The target is nitrogen utilization protein B from unclassified Candidatus Pelagibacter.

Target sequence: MYEQIRLIIVQKIYEKITSSNKDIKFKKHPYIRYIKKIFYAYFEREIDLEKILKKHLDNTKINFNNIDLLLKIILKASIYELCYVKKTPSKVVIDEYLNVTARFYDTNQKKLVNAILDSVYKSQ

Starting minibinder sequence: MSEDEILEYLLRKAKELFKEKGIEKPTPSEVEEAFAEVVKDSGLSPEAKRRLLKKLLLPFGVFTDEA

The two are predicted to dock like this:
């Protein structure tokens, strides 16, 4: 049984950042090409993703610097899919990343993720 | 101290412990044991410990399902 693709993407990005200078290996997966695409695009476009995230955080009481690494990864990866990938309906992308968020966080972080992603979606 | 700073410290201590024991690829159980040792006198809440453990296991590709 294969893990949810957005969980794999988030995990691999987190592993890359925290493991410094290690080659990241990907397990066999039916969607391996898509997983790798998002993984590499995340790092390629990270500066732009952070600009988008900060723009949408301005409407909240949350300071960017107070958001932990894993939550930043979830937010930036989901923003990439909403802004640069057209195949999957935005509401599906949002729901999938909320499910990933629920694996690690409580309702407060889920509400923040939902609010940011809805704001990004509506700005499209 | 932020959770990211605590996690960085925990990862460093776990790597040191595994190097001492000659463990190259720790099992999830070995990571949990190292975590328990490092945090036993920390004063962290049970919820904080659970969250930190999930994040500590994440670089090893472990996905824990706690509803």
């Amino acid at each position: 049984m294969y893990e949810q693709i957005r969980l794999i993407i988030v995990q691999k990005i987190y592993e890359k950042i925290t493991s410094s200078n290690k080659d990241i290996k990907f397990k066999k997966h039916p969607y391996i090409r898509y997983i790798k695409k998002i993984f590499y695009a995340y790092f390629e476009r990270e500066i732009d993703l952070e600009k988008i995230l900060k723009k949408h955080l301005d409407n909240t009481k949350i300071n960017f610097n107070n958001i932990d690494l894993l939550l930043k990864i979830i937010l930036k990866a989901s923003i990439y899919e909403l802004c640069y990938v057209k195949k999957t309906p935005s509401k599906v992308v949002i729901d999938e990343y909320l499910n990933v968020t629920a694996r690690f966080y409580d309702t407060n972080q889920k509400k923040l993720v939902n609010a940011i992603l809805d704001s990004v979606y509506k700005s499209q | 101290m932020s959770e990211d700073e605590i996690l960085e410290y925990l990862l460093r201590k776990a790597k040191e412990l595994f190097k001492e024991k000659g463990i190259e690829k720790p099992t999830p159980s070995e990571v949990e044991e190292a975590f328990a040792e490092v945090v036993k006198d920390s004063g962290l809440s049970p919820e904080a410990k659970r969250r930190l453990l999930k994040k500590l296991l994440l670089p090893f590709g472990v996905f824990t399902d706690e509803a």

All structures and binding changes described here were computed, and none was measured in the lab.

## Variant 1: Lys55

The first substitution put arginine in place of Lys55, in the binder's third helix. The lysine formed a salt bridge with the target's Asp68 and rested against its Leu70 and Tyr105. The variant showed reduced predicted binding, so the starting design remained the running best. No reliable placement on the target emerged. Arginine keeps the positive charge, but its broad, flat tip may have fitted this spot less well than lysine's compact one.

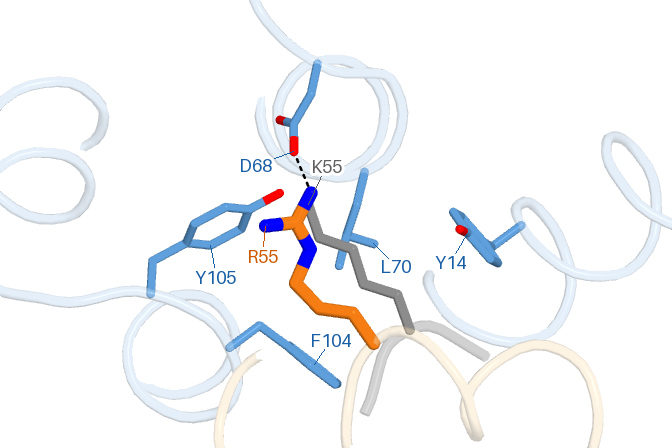
Arginine in place of Lys55 near the target's Asp68, Leu70 and Tyr105, with the old side chain in gray, the new one in orange and target residues in blue. Throughout, dashed lines are the polar contacts of just the one model drawn; the text follows the consensus of the predictions, so the two can differ.

## Variant 2: Glu3, Lys55 and Phe63

This variant had aspartate in place of Glu3, arginine in place of Lys55 and methionine in place of Phe63. The binder's Glu3 lay near the similarly charged target Asp68, which Lys55 paired with, while Phe63, in the tail after the third helix, touched the target's Glu3, Leu7 and Gln11. Predicted affinity sank below the running best, and the binding arrangement was again uncertain. Arginine had already lost on its own, so the other substitutions evidently failed to rescue it, though their separate effects were unknown.

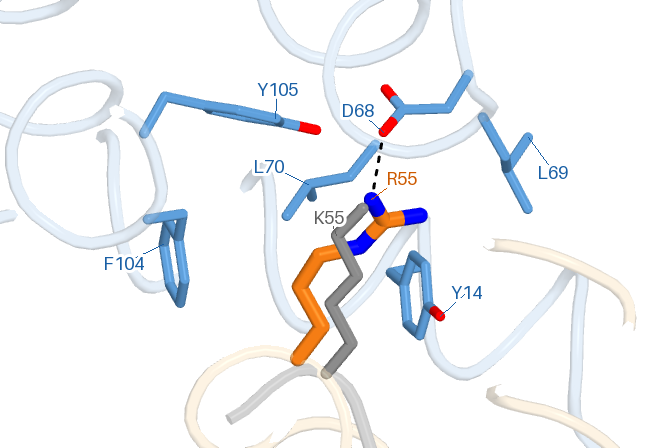
Arginine in place of Lys55, with target residues including Asp68, Leu70 and Tyr105.

## Variant 3: Leu58

Next came tyrosine in place of Leu58, in the third helix. The leucine nestled among the target's Gln11, Tyr14, Leu70 and Phe104, and its backbone hydrogen-bonded to Gln11. With tyrosine, the binder's modelled engagement with the target was impaired. The complex was too uncertain to read new contacts from, but a long, rigid ring with a polar tip probably suited this largely hydrophobic pocket less well than leucine did.

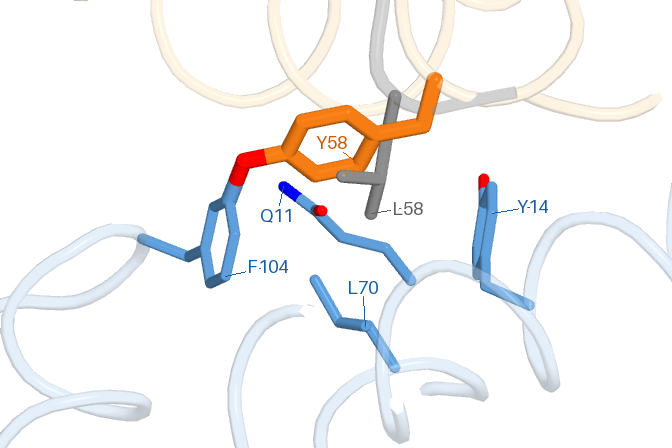
Tyrosine in place of Leu58, with the target's Gln11, Tyr14, Leu70 and Phe104.

## Variant 4: Thr64

In the binder's tail, proline went in place of Thr64, which only grazed the target's Arg103. Predicted affinity improved greatly, and this variant became the running best.

Pro64 lay against the target's Arg103 and Phe104, and its backbone accepted a hydrogen bond from Arg103. Its neighbours gained contacts too, Phe63 with the target's Ile8 and Glu66 with Arg103, although the binder's Glu47 came close to the target's negative Asp106. Proline restricts backbone rotation and offers a small nonpolar surface, so it may have both steadied the tail and given it a better fit against the target.

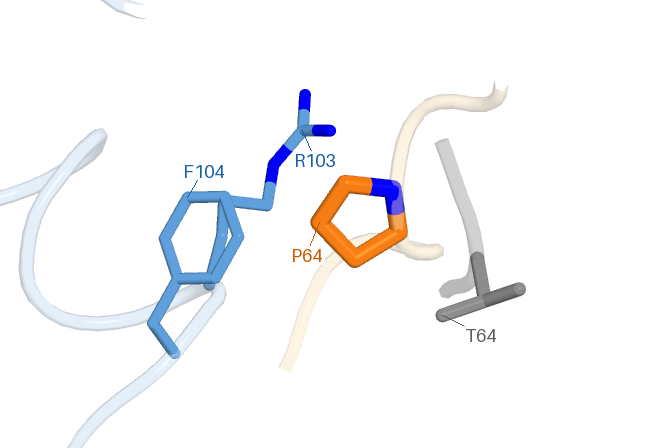
Proline in place of Thr64, with the target's Arg103 and Phe104.

## Variant 5: Leu11, Lys54 and Phe63

The Pro64 design received valine in place of Leu11, tryptophan in place of Lys54 and valine in place of Phe63. Leu11, in the first helix, brushed the target's Thr18. Lys54, in the third, hydrogen-bonded to the backbone of target Arg103 and leaned on Phe104, while Phe63 covered the target's Glu3, Leu7, Ile8 and Gln11. The computed call was that binding went down.

Trp54 still met Phe104 but lost the hydrogen bond. Val11 had no lasting contact with the target, Val63 no longer reached Ile8, and the binder's Lys55 came away from Tyr105. Any of these losses could have contributed, and no single substitution could be blamed.

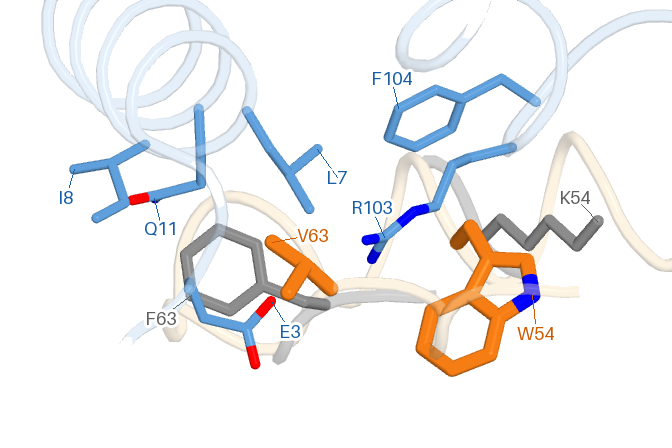
Valine in place of Phe63 and tryptophan in place of Lys54, with target residues including Leu7, Gln11, Arg103 and Phe104.

## Variant 6: Glu8

Here glutamine stood in place of Glu8, a first-helix residue with no consistent target contact. The variant showed reduced binding in the prediction and was set aside. Gln8 did not engage the target either. The substitution removed a negative charge, but nothing in the contacts explained the result.

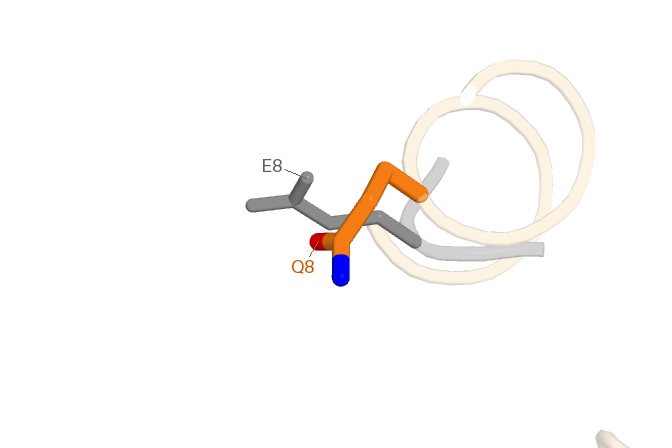
Glutamine in place of Glu8, with no target residue near enough to be drawn.

## Variant 7: Leu58

This variant carried glutamine in place of Leu58, the residue seated among the target's Gln11, Tyr14, Leu70 and Phe104. Its predicted affinity fell far below the running best, and it found no dependable position on the target. Glutamine is close to leucine in size, but burying its amide means giving up hydrogen bonds to water. Together with the tyrosine result, this suggested that the pocket favored a nonpolar side chain of about leucine's shape.

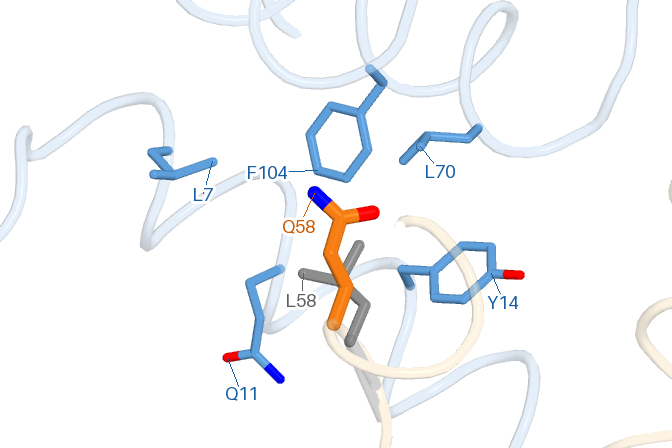
Glutamine in place of Leu58, laid onto the earlier design's pose, with target residues including Tyr14, Leu70 and Phe104.

## Variant 8: Pro59

Alanine went in place of Pro59, which sat at the end of the third helix against the target's Tyr14. The binder's predicted engagement was enhanced, and Ala59 joined Pro64 in the running best.

Alanine kept the Tyr14 contact, and the binder's Leu7 and Lys55 now touched that ring as well. Lys55 left the target's Tyr105, while Phe63 gave up the target's Glu3 and Ile8 and picked up Arg103. Alanine is smaller than proline and restores a backbone NH for helical hydrogen bonding, which may have let the helices settle more closely around Tyr14.

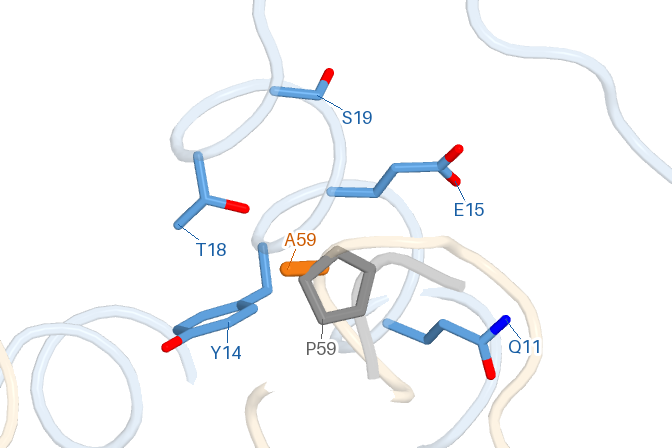
Alanine in place of Pro59, with the target's Tyr14 and nearby Gln11, Glu15 and Thr18.

## Variant 9: Asp4

The next substitution was alanine in place of Asp4, near the start of the first helix. The aspartate sat against the target's Asp68 and Leu69, close to the former's negative charge and hydrogen-bonded to the latter's backbone. Computed affinity declined sharply.

Ala4 made only glancing contact with Asp68, and the whole binder shifted. Its Leu7 left the target's Tyr14 and its Arg51 left Tyr105, although Phe63 gained the target's Glu3 and Gln11. The hydrogen bond had probably anchored this end of the binder, and was worth more than relief from the neighbouring like charge.

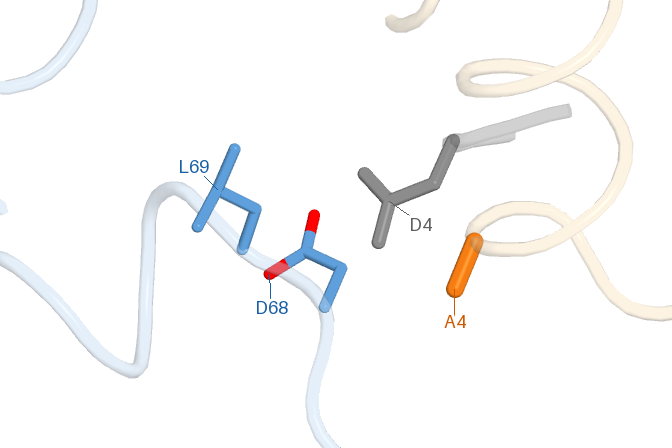
Alanine in place of Asp4, with the target's Asp68 and Leu69.

## Variant 10: Phe63

Leucine was tried in place of Phe63, which in the running best touched the target's Leu7, Arg103 and Phe104. The prediction was that binding went up, and the substitution was carried forward.

Leu63 lay along the target's Leu7, Ile8 and Gln11, and the binder's Pro64 picked up contact with Phe104. A smaller hydrophobic side chain may have fitted the target helix while leaving room for the proline. Methionine and valine had appeared here only alongside other substitutions, in losing variants, so the result did not establish a general preference for smaller residues.

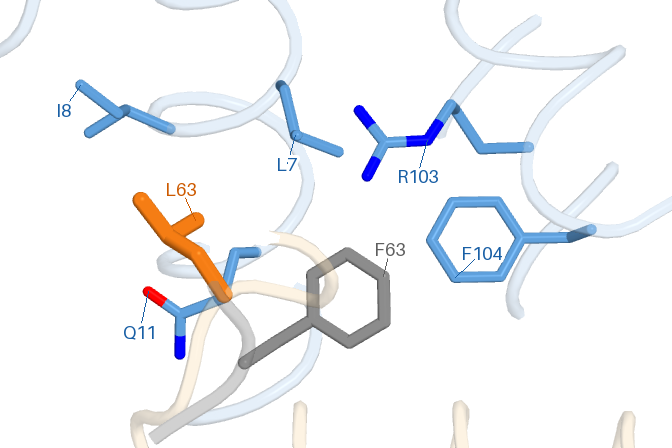
Leucine in place of Phe63, with the target's Leu7, Ile8, Gln11, Arg103 and Phe104.

## Variant 11: Ala36, Val62 and Asp65

This variant combined asparagine in place of Ala36, leucine in place of Val62 and serine in place of Asp65. Ala36, in the second helix, had no regular target contact. In the tail, Val62 skimmed the target's Gln11, and Asp65, which formed a salt bridge with Arg103 in the starting design, by now only grazed it. The variant showed improved predicted binding, and all three substitutions entered the running best.

The new residues were just as peripheral as the old ones, and Leu63 lost touch with the target's Ile8. The contacts therefore offered no explanation, and the gain could be credited only to the set.

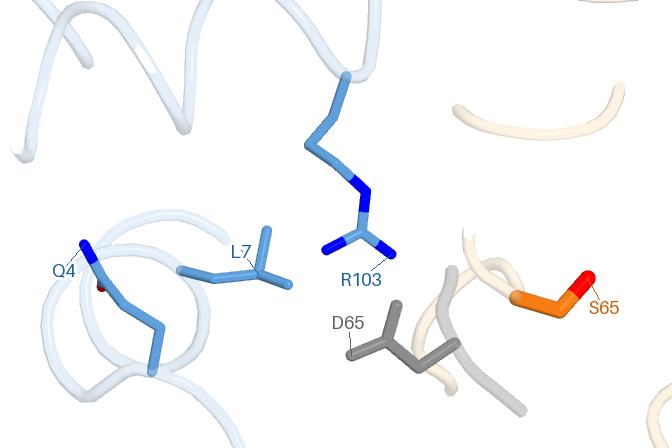
Serine in place of Asp65, with the target's Gln4, Leu7 and Arg103.

## Variant 12: Ala67

At the binder's C-terminus, asparagine went in place of Ala67, which had no sustained contact with the target. Predicted affinity stayed about level with the running best, and the alanine was kept. Asn67 also stayed clear of the target, as might be expected of a loose chain end.

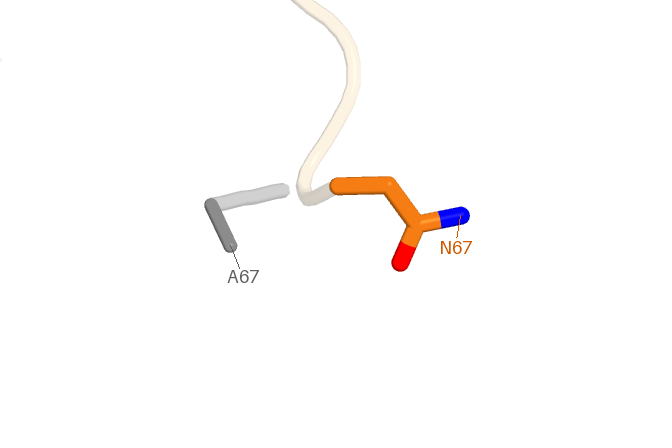
Asparagine in place of Ala67, with no target residue within drawing range.

## Variant 13: Val31

Isoleucine took the place of Val31, a second-helix residue that did not consistently meet the target. Modelled engagement was severely impaired, and no trustworthy complex emerged. The interface contacts could not account for this. One possibility was that the extra carbon disturbed the packing between the binder's own helices.

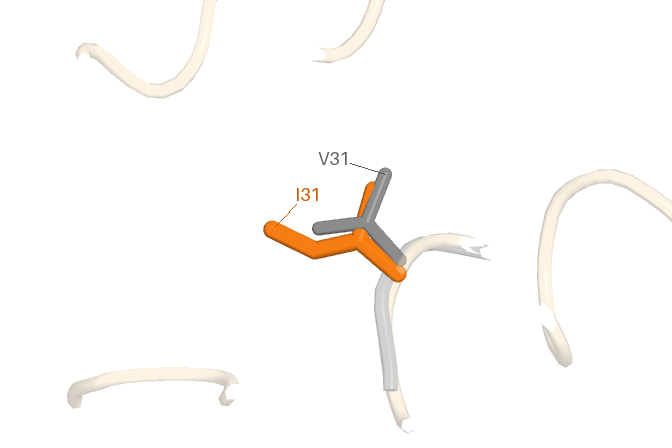
Isoleucine in place of Val31, laid onto the earlier design's pose, with no target residue close enough to show.

## Variant 14: Leu7

In the first helix, valine was put in place of the binder's Leu7, which rested on the target's Tyr14 and Thr18. Predicted affinity declined steeply, and the binder's position became uncertain. Valine is shorter and branches next to the backbone, so it may have fallen short of that surface while also being less favorable in a helix.

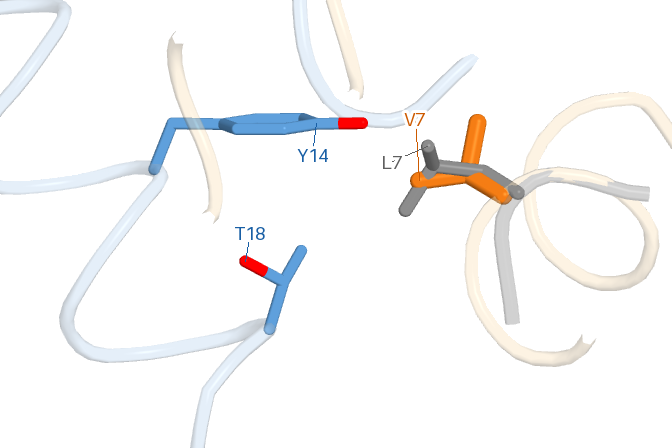
Valine in place of Leu7, laid onto the earlier design's pose, with the target's Tyr14 and Thr18.

## Variant 15: Lys15

Further along the same helix, valine went in place of Lys15, which hydrogen-bonded to the backbone of the target's Ser19. The computed verdict was that binding went far down, with no convincing placement on the target. Valine has neither lysine's reach nor a side-chain hydrogen bond donor, so it probably cost the binder a tether at the edge of the interface.

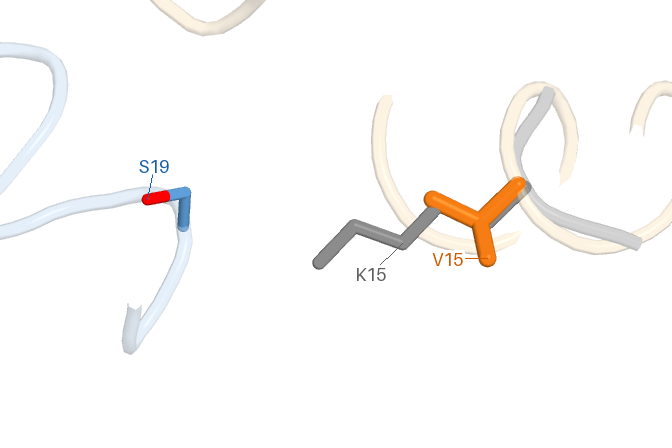
Valine in place of Lys15, laid onto the earlier design's pose, with the target's Ser19.

## Variant 16: Pro28

This variant had leucine in place of Pro28, which began the second helix and had no stable target contact. It showed greatly reduced predicted binding.

The binder moved into a different orientation, with Leu28 against the target's Gln11, Tyr14 and Phe104, and the binder's Leu7 lost Tyr14. These were target residues that Leu58 had contacted in the running best. The new hydrophobic side chain may have competed for that pocket and drawn the binder into a poorer arrangement.

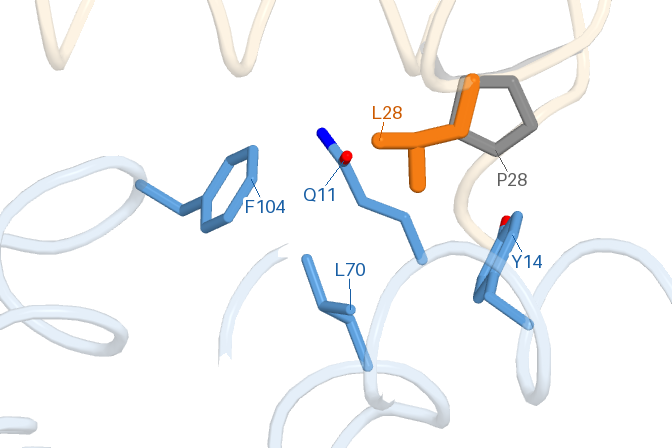
Leucine in place of Pro28, with the old binder laid onto the new pose beside the target's Gln11, Tyr14, Leu70 and Phe104.

## Variant 17: Leu7, Leu62 and Glu66

Here the binder received valine in place of Leu7, glycine in place of Leu62 and proline in place of Glu66. Leu7 sat on the target's Tyr14 and Thr18, while Leu62 and Glu66 only lightly touched its Gln11 and Arg103, respectively. Predicted affinity sank far below the running best, and the complex was poorly defined. Val7 alone had produced a large drop, so it may have been sufficient here, leaving the effects of the tail substitutions unresolved.

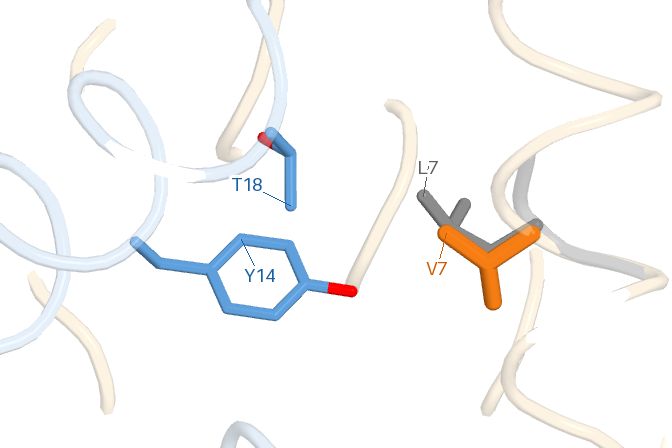
Valine in place of Leu7, laid onto the earlier design's pose, with the target's Tyr14 and Thr18.

## The resulting design

The best design overall was variant 11, which differed from the start by Asn36, Ala59, Leu62, Leu63, Pro64 and Ser65. Its interface was modelled with confidence, and its predicted binding was far better than the starting design's.

Final sequence: MSEDEILEYLLRKAKELFKEKGIEKPTPSEVEEAFNEVVKDSGLSPEAKRRLLKKLLLAFGLLPSEA

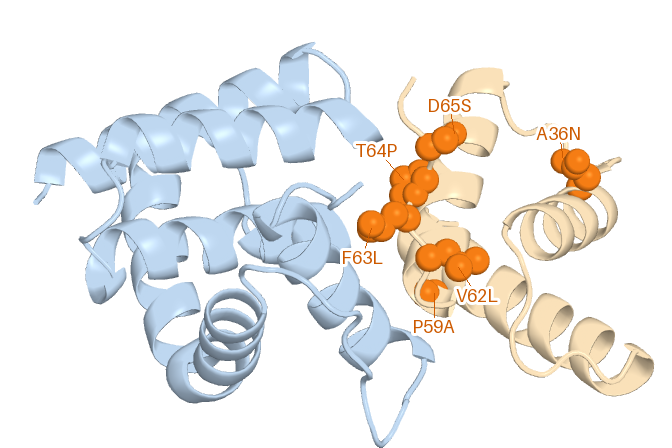
The final complex, with the target in pale blue, the binder in pale orange and the side chains that differ from the start as orange spheres.

## What this target wants

The predictions favored a hydrophobic center, with binder Leu58 among the target's Gln11, Tyr14, Leu70 and Phe104, binder Leu7 reaching Tyr14 and Thr18, and alanine rather than proline at position 59. In the tail, they favored Leu63 against the target's Leu7 and Gln11, and above all Pro64 against Phe104 with a backbone hydrogen bond to Arg103.

Around that center, they favored polar anchors: binder Asp4 bonded to the backbone of target Leu69, Lys15 to that of Ser19, and Lys55 paired with Asp68. The binder's Lys54 also bonded to the backbone of Arg103, though it was never tested alone.

The predictions argued against polar or oversized residues at binder position 58, a shorter side chain at 7, arginine at 55, and nonpolar replacements at 4 and 15. They also favored leaving Glu8, Pro28 and Val31 alone, even though none of them held steady contact with the target.